# Minibinder design against an Acidobacteriota acyl carrier protein

The target was acyl carrier protein from Acidobacteriota.

Target sequence: METCVADDLTQDVIAVIAREQRLPADSISPDATFEELKIDSLDGVNIVFALEEKYNLTIPDEVAREMKSVRQVVDALRKQLSTPSPSPSPASA

Starting minibinder: PPSGYSMAGLSRRAKRVLERYADDFIRRLERYRRDVLASRRVFRRFTRLVADEVEDPDLLLEVKEWMWDVFLQVKAA

Structure prediction before any mutation:
């Protein structure tokens, strides 16, 4: 029942990195750092921007520039995709 | 006109690359500055164009850093 390390979102991120960086997708570990993959921070930004377009969401520019690993990108996208548009609810301040 | 996008810290090679792209890049960013996805597509498209022309990774990074700074400045203006 445990979630695989490379779930669907992670596989999508790896595929985009592989396309953008022209790397074999099976050479990209879900825990790889961009430094290990020789991806500079602006390449990281473009990977994030491609994924935002795919999922029709946005990540703050500063956050996108600070991504340093596959896992960080996946975590940021998962957070955005799991954030509904909540109605305000004054449960507690 | 207030071109506030300085190239003063760039190498001569970076300036030469940017002479072909900078005006159109800035104009499109300004046109779409309220459209987050469109402005990001502009950034992706132009950095890809430069990456296809520049083989030196240090020069490419220098140019991309300038383009990023401009991207942020357009949003702040």
């Amino acid at each position: 029942m445990e979630t695989c390390v490379a779930d669907d979102l992670t596989q999508d991120v790896i595929a985009v990195i592989a396309r953008e960086q022209r790397l074999p997708a099976d050479s990209i570990s879900p825990d790889a750092t961009f430094e290990e993959l020789k991806i500079d921070s602006l390449d990281g930004v473009n990977i994030v921007f491609a994924l935002e377009e795919k999922y029709n969401l946005t990540i703050p520019d500063e956050v996108a520039r600070e991504m340093k690993s596959v896992r960080q990108v996946v975590d940021a996208l998962r957070k955005q995709l799991s954030t509904p548009s909540p109605s305000p609810s004054p449960a507690s301040a | 006109p207030p071109s506030g996008y300085s190239m003063a810290g760039l190498s001569r090679r970076a300036k030469r690359v940017l002479e072909r792209y900078a005006d159109d890049f800035i104009r499109r960013l300004e046109r779409y500055r309220r459209d987050v996805l469109a402005s990001r597509r502009v950034f992706r498209r132009f950095t890809r164009l430069v990456a296809d022309e520049v083989e030196d990774p240090d020069l490419l990074l220098e140019v991309k850093e300038w383009m990023w700074d401009v991207f942020l400045q357009v949003k702040a203006a």

All structures and effects on binding were predicted from computer-built interfaces, not measured.

## Round 1: lysine 64 to glutamine

Changing lysine 64 to glutamine, in the binder's third helix, was expected to hurt. The lysine had formed salt bridges with the target's Asp40 and Asp43 and rested against its Leu42. Neutral glutamine only grazed Leu42, suggesting that this acidic patch needed a positive partner. The binder's Asp52 also lost its salt bridge to target Arg22. The starting design remained the incumbent.

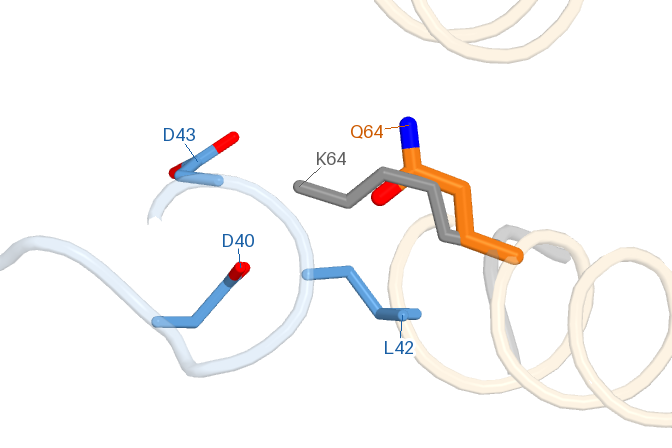
Lysine 64 to glutamine beside target Asp40, Leu42 and Asp43, with the old side chain gray, the new one orange and target residues blue. Here and below, any dashes link polar atoms that lie close in one sampled model; a bond that most other predictions lack is treated as absent in the text.

## Round 2: arginine 44 to isoleucine

With arginine 44 changed to isoleucine in the second helix, predicted affinity fell. The arginine had lain along the target's Asn46, Phe49 and Ala50 while pairing with its Glu20 and Glu53. Shorter, uncharged isoleucine kept only Phe49, and the binder's Asp52 again parted from target Arg22. These losses apparently outweighed any relief from removing a positive charge near target Arg19.

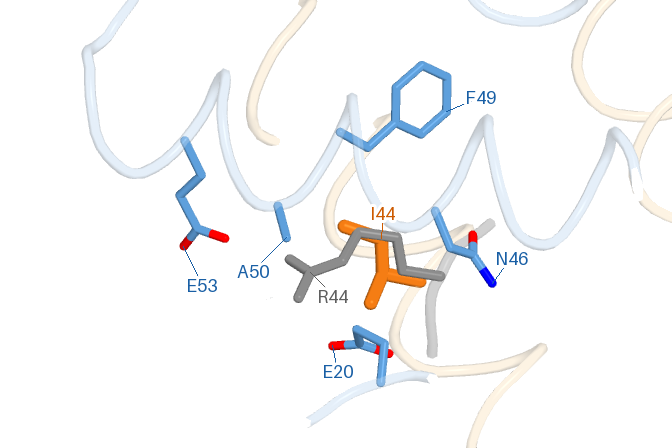
Arginine 44 to isoleucine, with target Glu20, Asn46, Phe49, Ala50 and Glu53.

## Round 3: phenylalanine 43 to tyrosine

Changing phenylalanine 43 to tyrosine, also in the second helix, left the prediction about level. Either ring sat against the target's Asn46 and Phe49, and the added hydroxyl found no new partner. The incumbent kept its phenylalanine.

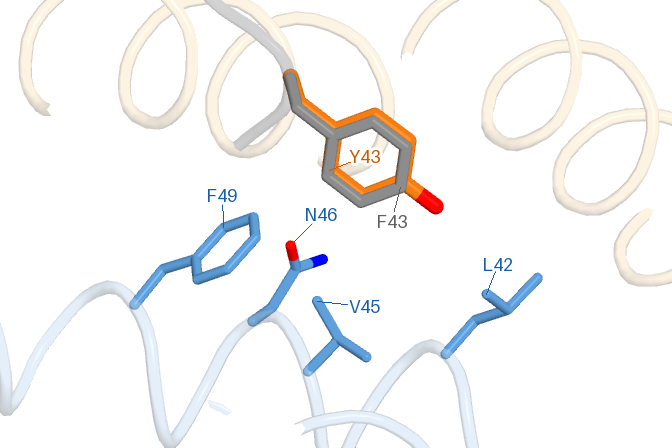
Phenylalanine 43 to tyrosine near target Leu42, Val45, Asn46 and Phe49.

## Round 4: lysine 64 to phenylalanine

Lysine 64 to phenylalanine came out far behind in the prediction. The binder could not be placed reliably, so the new contacts were unknown. Like glutamine, phenylalanine had no charge to offer the target's Asp40 and Asp43, and a bulky hydrophobic ring may have suited them even less.

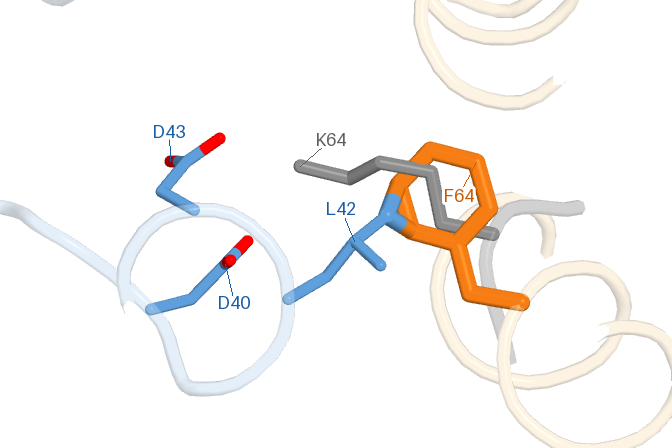
Lysine 64 to phenylalanine, with target Asp40, Leu42 and Asp43.

## Round 5: leucine 37 to arginine

Predicted affinity rose when leucine 37, in the second helix, was changed to arginine. The leucine had only brushed the target loop comprising Asn56, Leu57 and Thr58. Arginine leaned against target Glu53 and hydrogen-bonded to Asn56, Thr58 and the backbone of Leu57. Its reach and hydrogen-bond donors probably suited this polar edge, and the design became the incumbent.

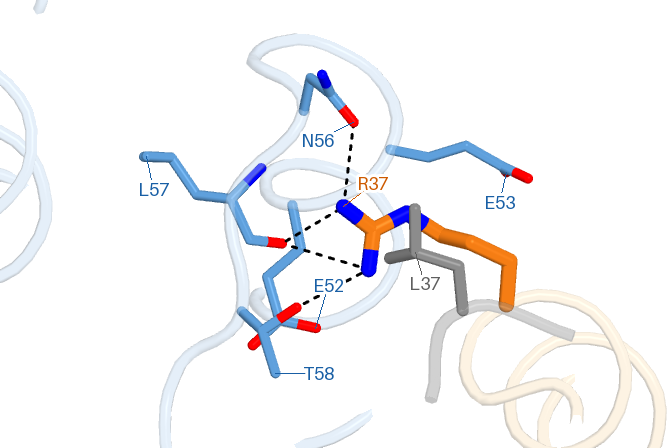
Leucine 37 to arginine beside target Glu53, Asn56, Leu57 and Thr58.

## Round 6: threonine 47 to aspartate, tryptophan 68 to phenylalanine, leucine 72 to threonine

Together, threonine 47 to aspartate, tryptophan 68 to phenylalanine and leucine 72 to threonine were expected to hurt badly. In the second helix, Asp47 preserved a hydrogen bond to target Asn46 but brought negative charge near target Asp43. In the third, Trp68 had spanned the target's Leu42, Val45, Phe49, Asp61 and Arg65, whereas the smaller Phe68 missed Phe49 and Asp61. Thr72 also largely gave up the leucine's contact with Asp61. Repulsion and reduced packing were both plausible causes, and the incumbent stood.

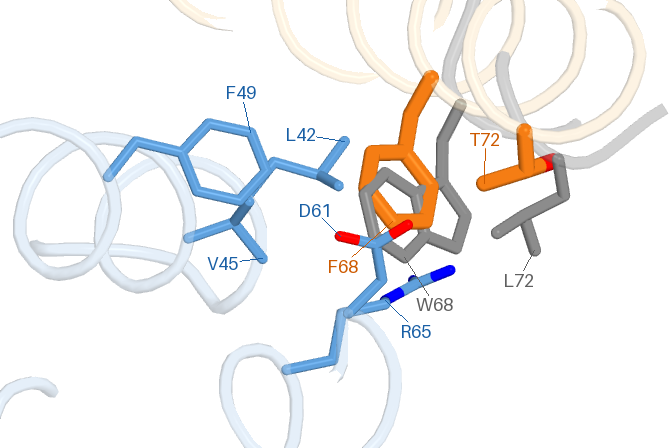
Tryptophan 68 to phenylalanine and leucine 72 to threonine, with target Leu42, Val45, Phe49, Asp61 and Arg65.

## Round 7: arginine 37 to alanine, leucine 61 to methionine, leucine 72 to aspartate

Combining arginine 37 to alanine, leucine 61 to methionine and leucine 72 to aspartate lowered predicted affinity. Ala37 lost the hydrogen bonds to the target loop, and Asp72 no longer touched target Asp61. Met61, in the third helix, settled more closely against the target's Asp40 and Leu42, but the binder's Trp68 slipped off target Phe49. The result agreed with round 5 on the value of Arg37, without isolating it.

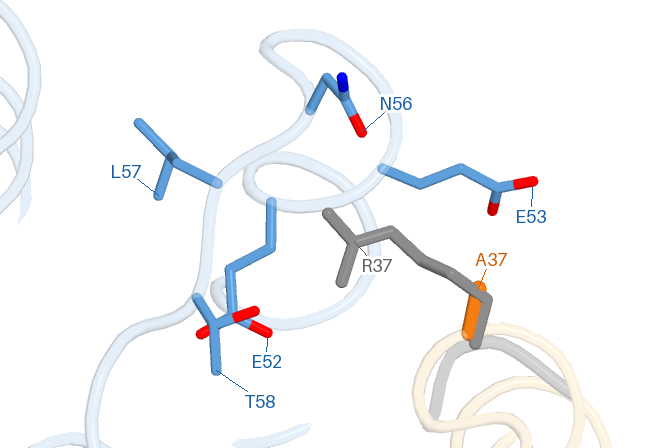
Arginine 37 to alanine near target Glu53, Asn56, Leu57 and Thr58.

## Round 8: glutamate 65 to methionine

Glutamate 65 to methionine, in the third helix, came out behind in the prediction. Methionine retained the contact with target Leu42 but could not replace the salt bridge to target Arg65. The charge pair seemed to matter more than added hydrophobicity, even with the binder's Leu61 now meeting target Asp40. Glu65 stayed.

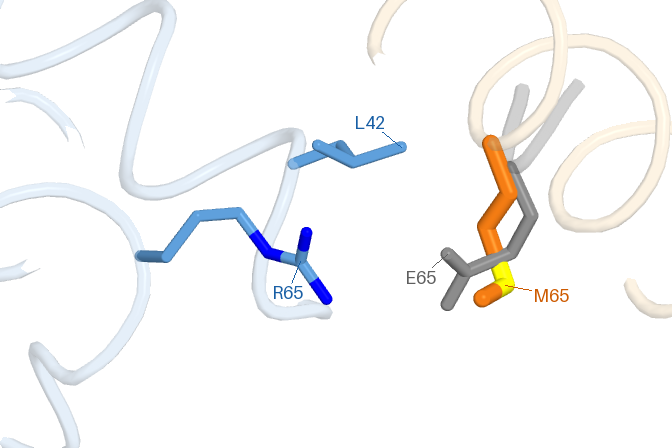
Glutamate 65 to methionine, with target Leu42 and Arg65.

## Round 9: phenylalanine 43 to isoleucine, glutamate 65 to glutamine, tryptophan 68 to phenylalanine

Predicted affinity fell sharply with phenylalanine 43 to isoleucine, glutamate 65 to glutamine and tryptophan 68 to phenylalanine. Ile43 met the target's Leu42 and Val45 instead of Asn46 and Phe49, while Gln65 had no lasting partner. Phe68 lay against the target's Ser41, Leu42 and Val45, away from Phe49, Asp61 and Arg65. Losing aromatic bulk and a salt bridge together may have let the binder shift. None of the changes was kept.

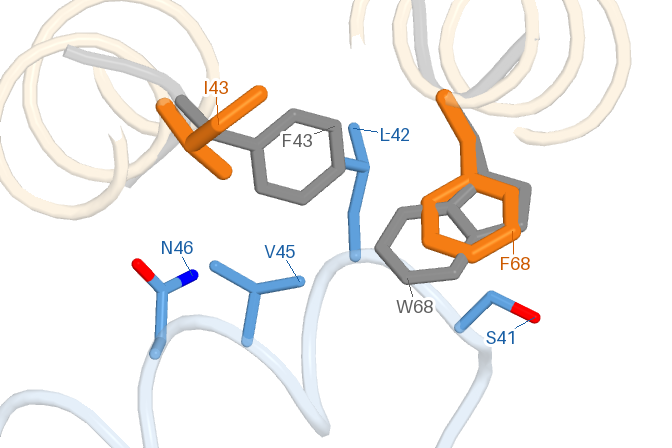
Tryptophan 68 to phenylalanine and phenylalanine 43 to isoleucine, with the old binder overlaid on the new pose near target Ser41, Leu42, Val45 and Asn46.

## Round 10: phenylalanine 71 to tyrosine

Changing phenylalanine 71 to tyrosine in the third helix was expected to help. The phenylalanine had rested on target Phe49, whereas tyrosine lay against target Asp61 and hydrogen-bonded to it. Unlike at binder position 43, the hydroxyl found an acceptor, which probably explained the gain. The binder's Leu61 also picked up contact with target Asp40. This design became the incumbent.

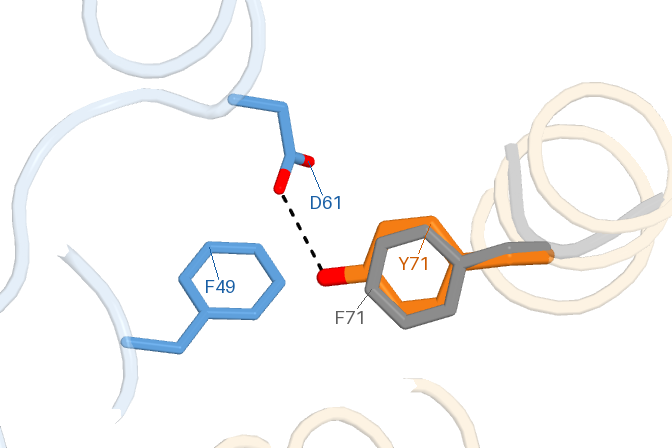
Phenylalanine 71 to tyrosine beside target Phe49 and Asp61.

## Round 11: phenylalanine 43 to methionine

Phenylalanine 43 to methionine came out behind in the prediction and was dropped. The flexible side chain only skimmed the target's Asn46 and Phe49, where the ring had sat firmly. Since tyrosine had been tolerated here, a broad, flat side chain seemed preferable to hydrophobicity alone.

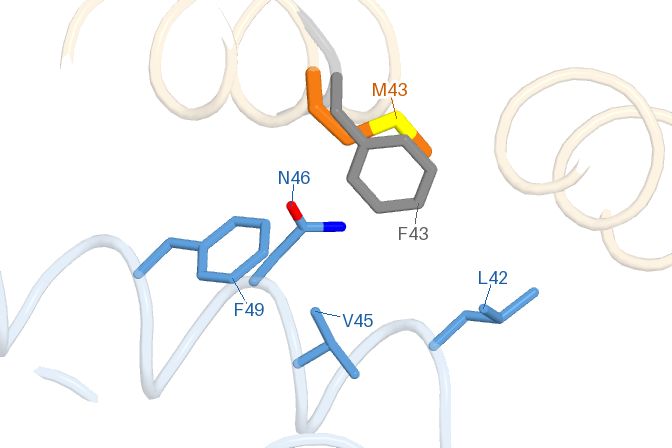
Phenylalanine 43 to methionine, with target Leu42, Val45, Asn46 and Phe49.

## Round 12: glutamate 53 to alanine

Predicted affinity held roughly steady when the binder's glutamate 53 was changed to alanine. This second-helix position made no persistent contact with the target in either form, so there was apparently little to gain or lose. The incumbent was retained.

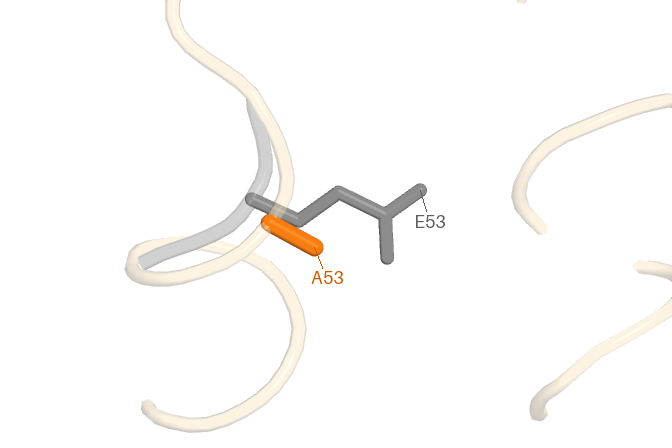
Glutamate 53 to alanine, with no target residue near enough to be drawn.

## Round 13: arginine 40 to proline, arginine 41 to asparagine, arginine 48 to tyrosine

The second-helix changes arginine 40 to proline, arginine 41 to asparagine and arginine 48 to tyrosine were jointly expected to hurt. Pro40 still touched target Phe49 but lost the salt bridges to the target's Glu52 and Asp61 and a hydrogen bond to its Ile59 backbone. Asn41 gave up the salt bridge to target Glu53. Tyr48 replaced the one to target Glu20 with a hydrogen bond and also met target Asn46, while the binder's Tyr71 traded target Asp61 for Phe49. Lost positive charge was a likely cause, though proline may also have strained the helix. The set was discarded.

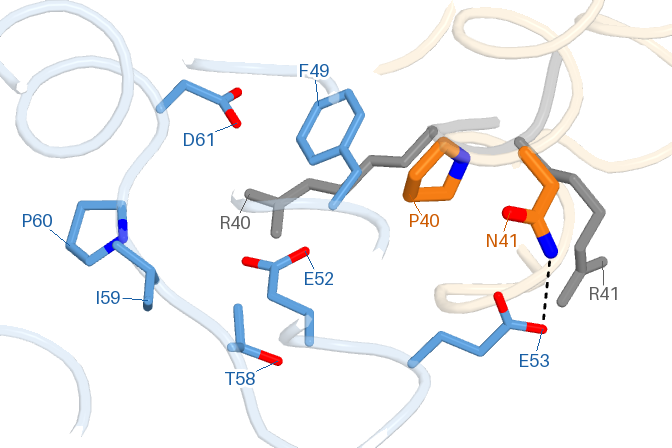
Arginine 40 to proline and arginine 41 to asparagine near target Phe49, Glu52, Glu53, Ile59 and Asp61.

## Round 14: proline 1 to asparagine, isoleucine 26 to valine, arginine 40 to lysine

The design with proline 1 to asparagine, isoleucine 26 to valine and arginine 40 to lysine came out ahead in the prediction and became the incumbent. Neither position 1, at the binder's tip, nor position 26, in its first helix, engaged the target. Lys40 kept the arginine's contact with target Phe49 and its salt bridges to Glu52 and Asp61, but not the hydrogen bond to Ile59. The binder's Tyr71 regained target Phe49, while its Leu72 left target Asp61. These contacts did not clearly explain the gain, and no single change could be credited.

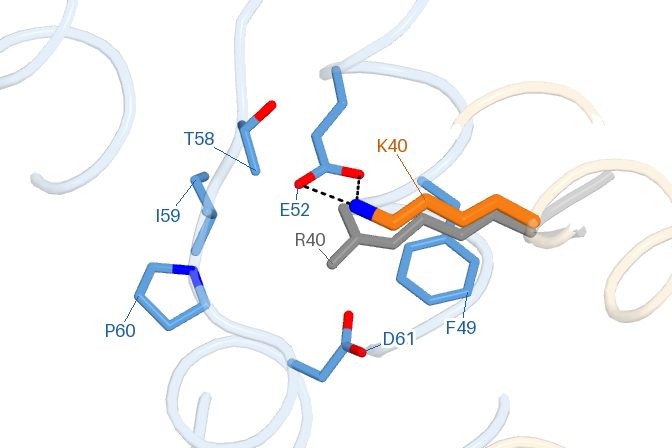
Arginine 40 to lysine, with target Phe49, Glu52, Ile59 and Asp61.

## Round 15: phenylalanine 43 to tryptophan, tyrosine 71 to arginine, lysine 75 to asparagine

Predicted affinity fell with phenylalanine 43 to tryptophan, tyrosine 71 to arginine and lysine 75 to asparagine. Trp43 spread over the target's Leu42, Val45 and Phe49 and hydrogen-bonded to Asn46. Arg71 kept target Phe49 and replaced the tyrosine's hydrogen bond to Asp61 with a salt bridge, while Asn75, in the third helix, lost the lysine's salt bridge to that aspartate. The new contacts looked reasonable and left the cause unclear. The incumbent stood.

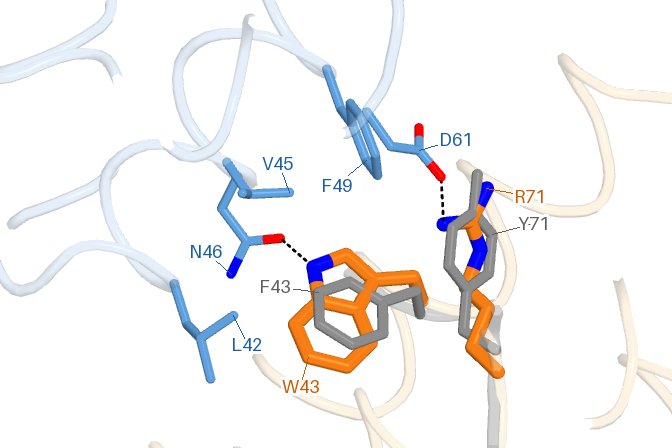
Phenylalanine 43 to tryptophan and tyrosine 71 to arginine, with target Leu42, Val45, Asn46, Phe49 and Asp61.

## Round 16: lysine 40 to leucine, arginine 44 to histidine, glutamate 65 to aspartate

Lysine 40 to leucine, arginine 44 to histidine and glutamate 65 to aspartate together came out far behind in the prediction. The binder adopted a different pose, in which none of the new side chains held on to the target. The originals had paired with the target's Glu20, Glu52, Glu53, Asp61 and Arg65, so these long, charged residues may collectively have fixed the binder's orientation.

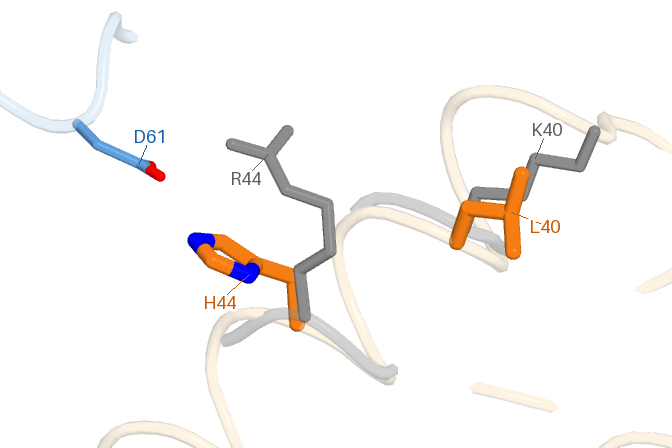
Arginine 44 to histidine and lysine 40 to leucine, with the old binder overlaid on the new pose and target Asp61 drawn.

## Final design

The best design was the round 14 incumbent, which carried Asn1, Val26, Arg37, Lys40 and Tyr71. It came out far ahead of the start in the prediction, with a confidently modelled interface.

Final sequence: NPSGYSMAGLSRRAKRVLERYADDFVRRLERYRRDVRASKRVFRRFTRLVADEVEDPDLLLEVKEWMWDVYLQVKAA

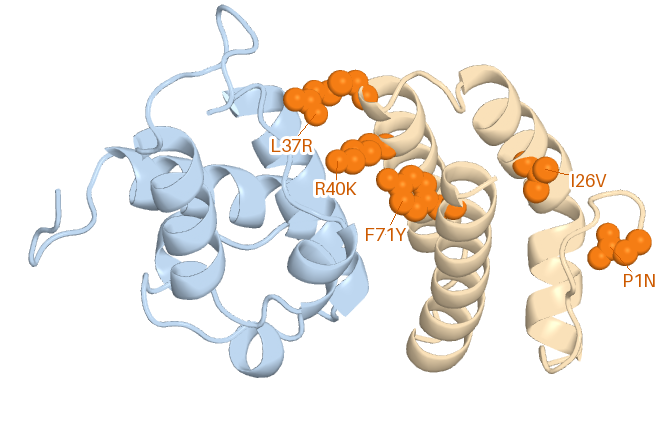
The final complex, with the target pale blue, the binder pale orange and side chains that differ from the start as orange spheres.

## What the predictions favored

The predictions favored an aromatic core ringed by matching charges, presented by the binder's second and third helices. Position 43 suited phenylalanine or tyrosine against the target's Asn46 and Phe49. Trp68 covered the target surface from Leu42 to Arg65, although it was only ever replaced alongside other changes. Position 71 did better with tyrosine, which could hydrogen-bond to target Asp61.

Around this core, single changes supported Lys64 facing the target's Asp40 and Asp43, Arg44 facing its Glu20 and Glu53, and Arg37 reaching its Asn56 loop. The binder's Lys40, Arg41, Arg48 and Lys75 supplied further positive charge, with support only from contacts and combined changes. Negative charge fitted opposite the target's arginines, with binder Glu65 at Arg65 and binder Asp52 at Arg22.

The changes to avoid were neutral replacements for salt-bridging residues and loss of the ring at binder position 43. Less certainly, the predictions also argued against shrinking Trp68 or placing an acid near target Asp43.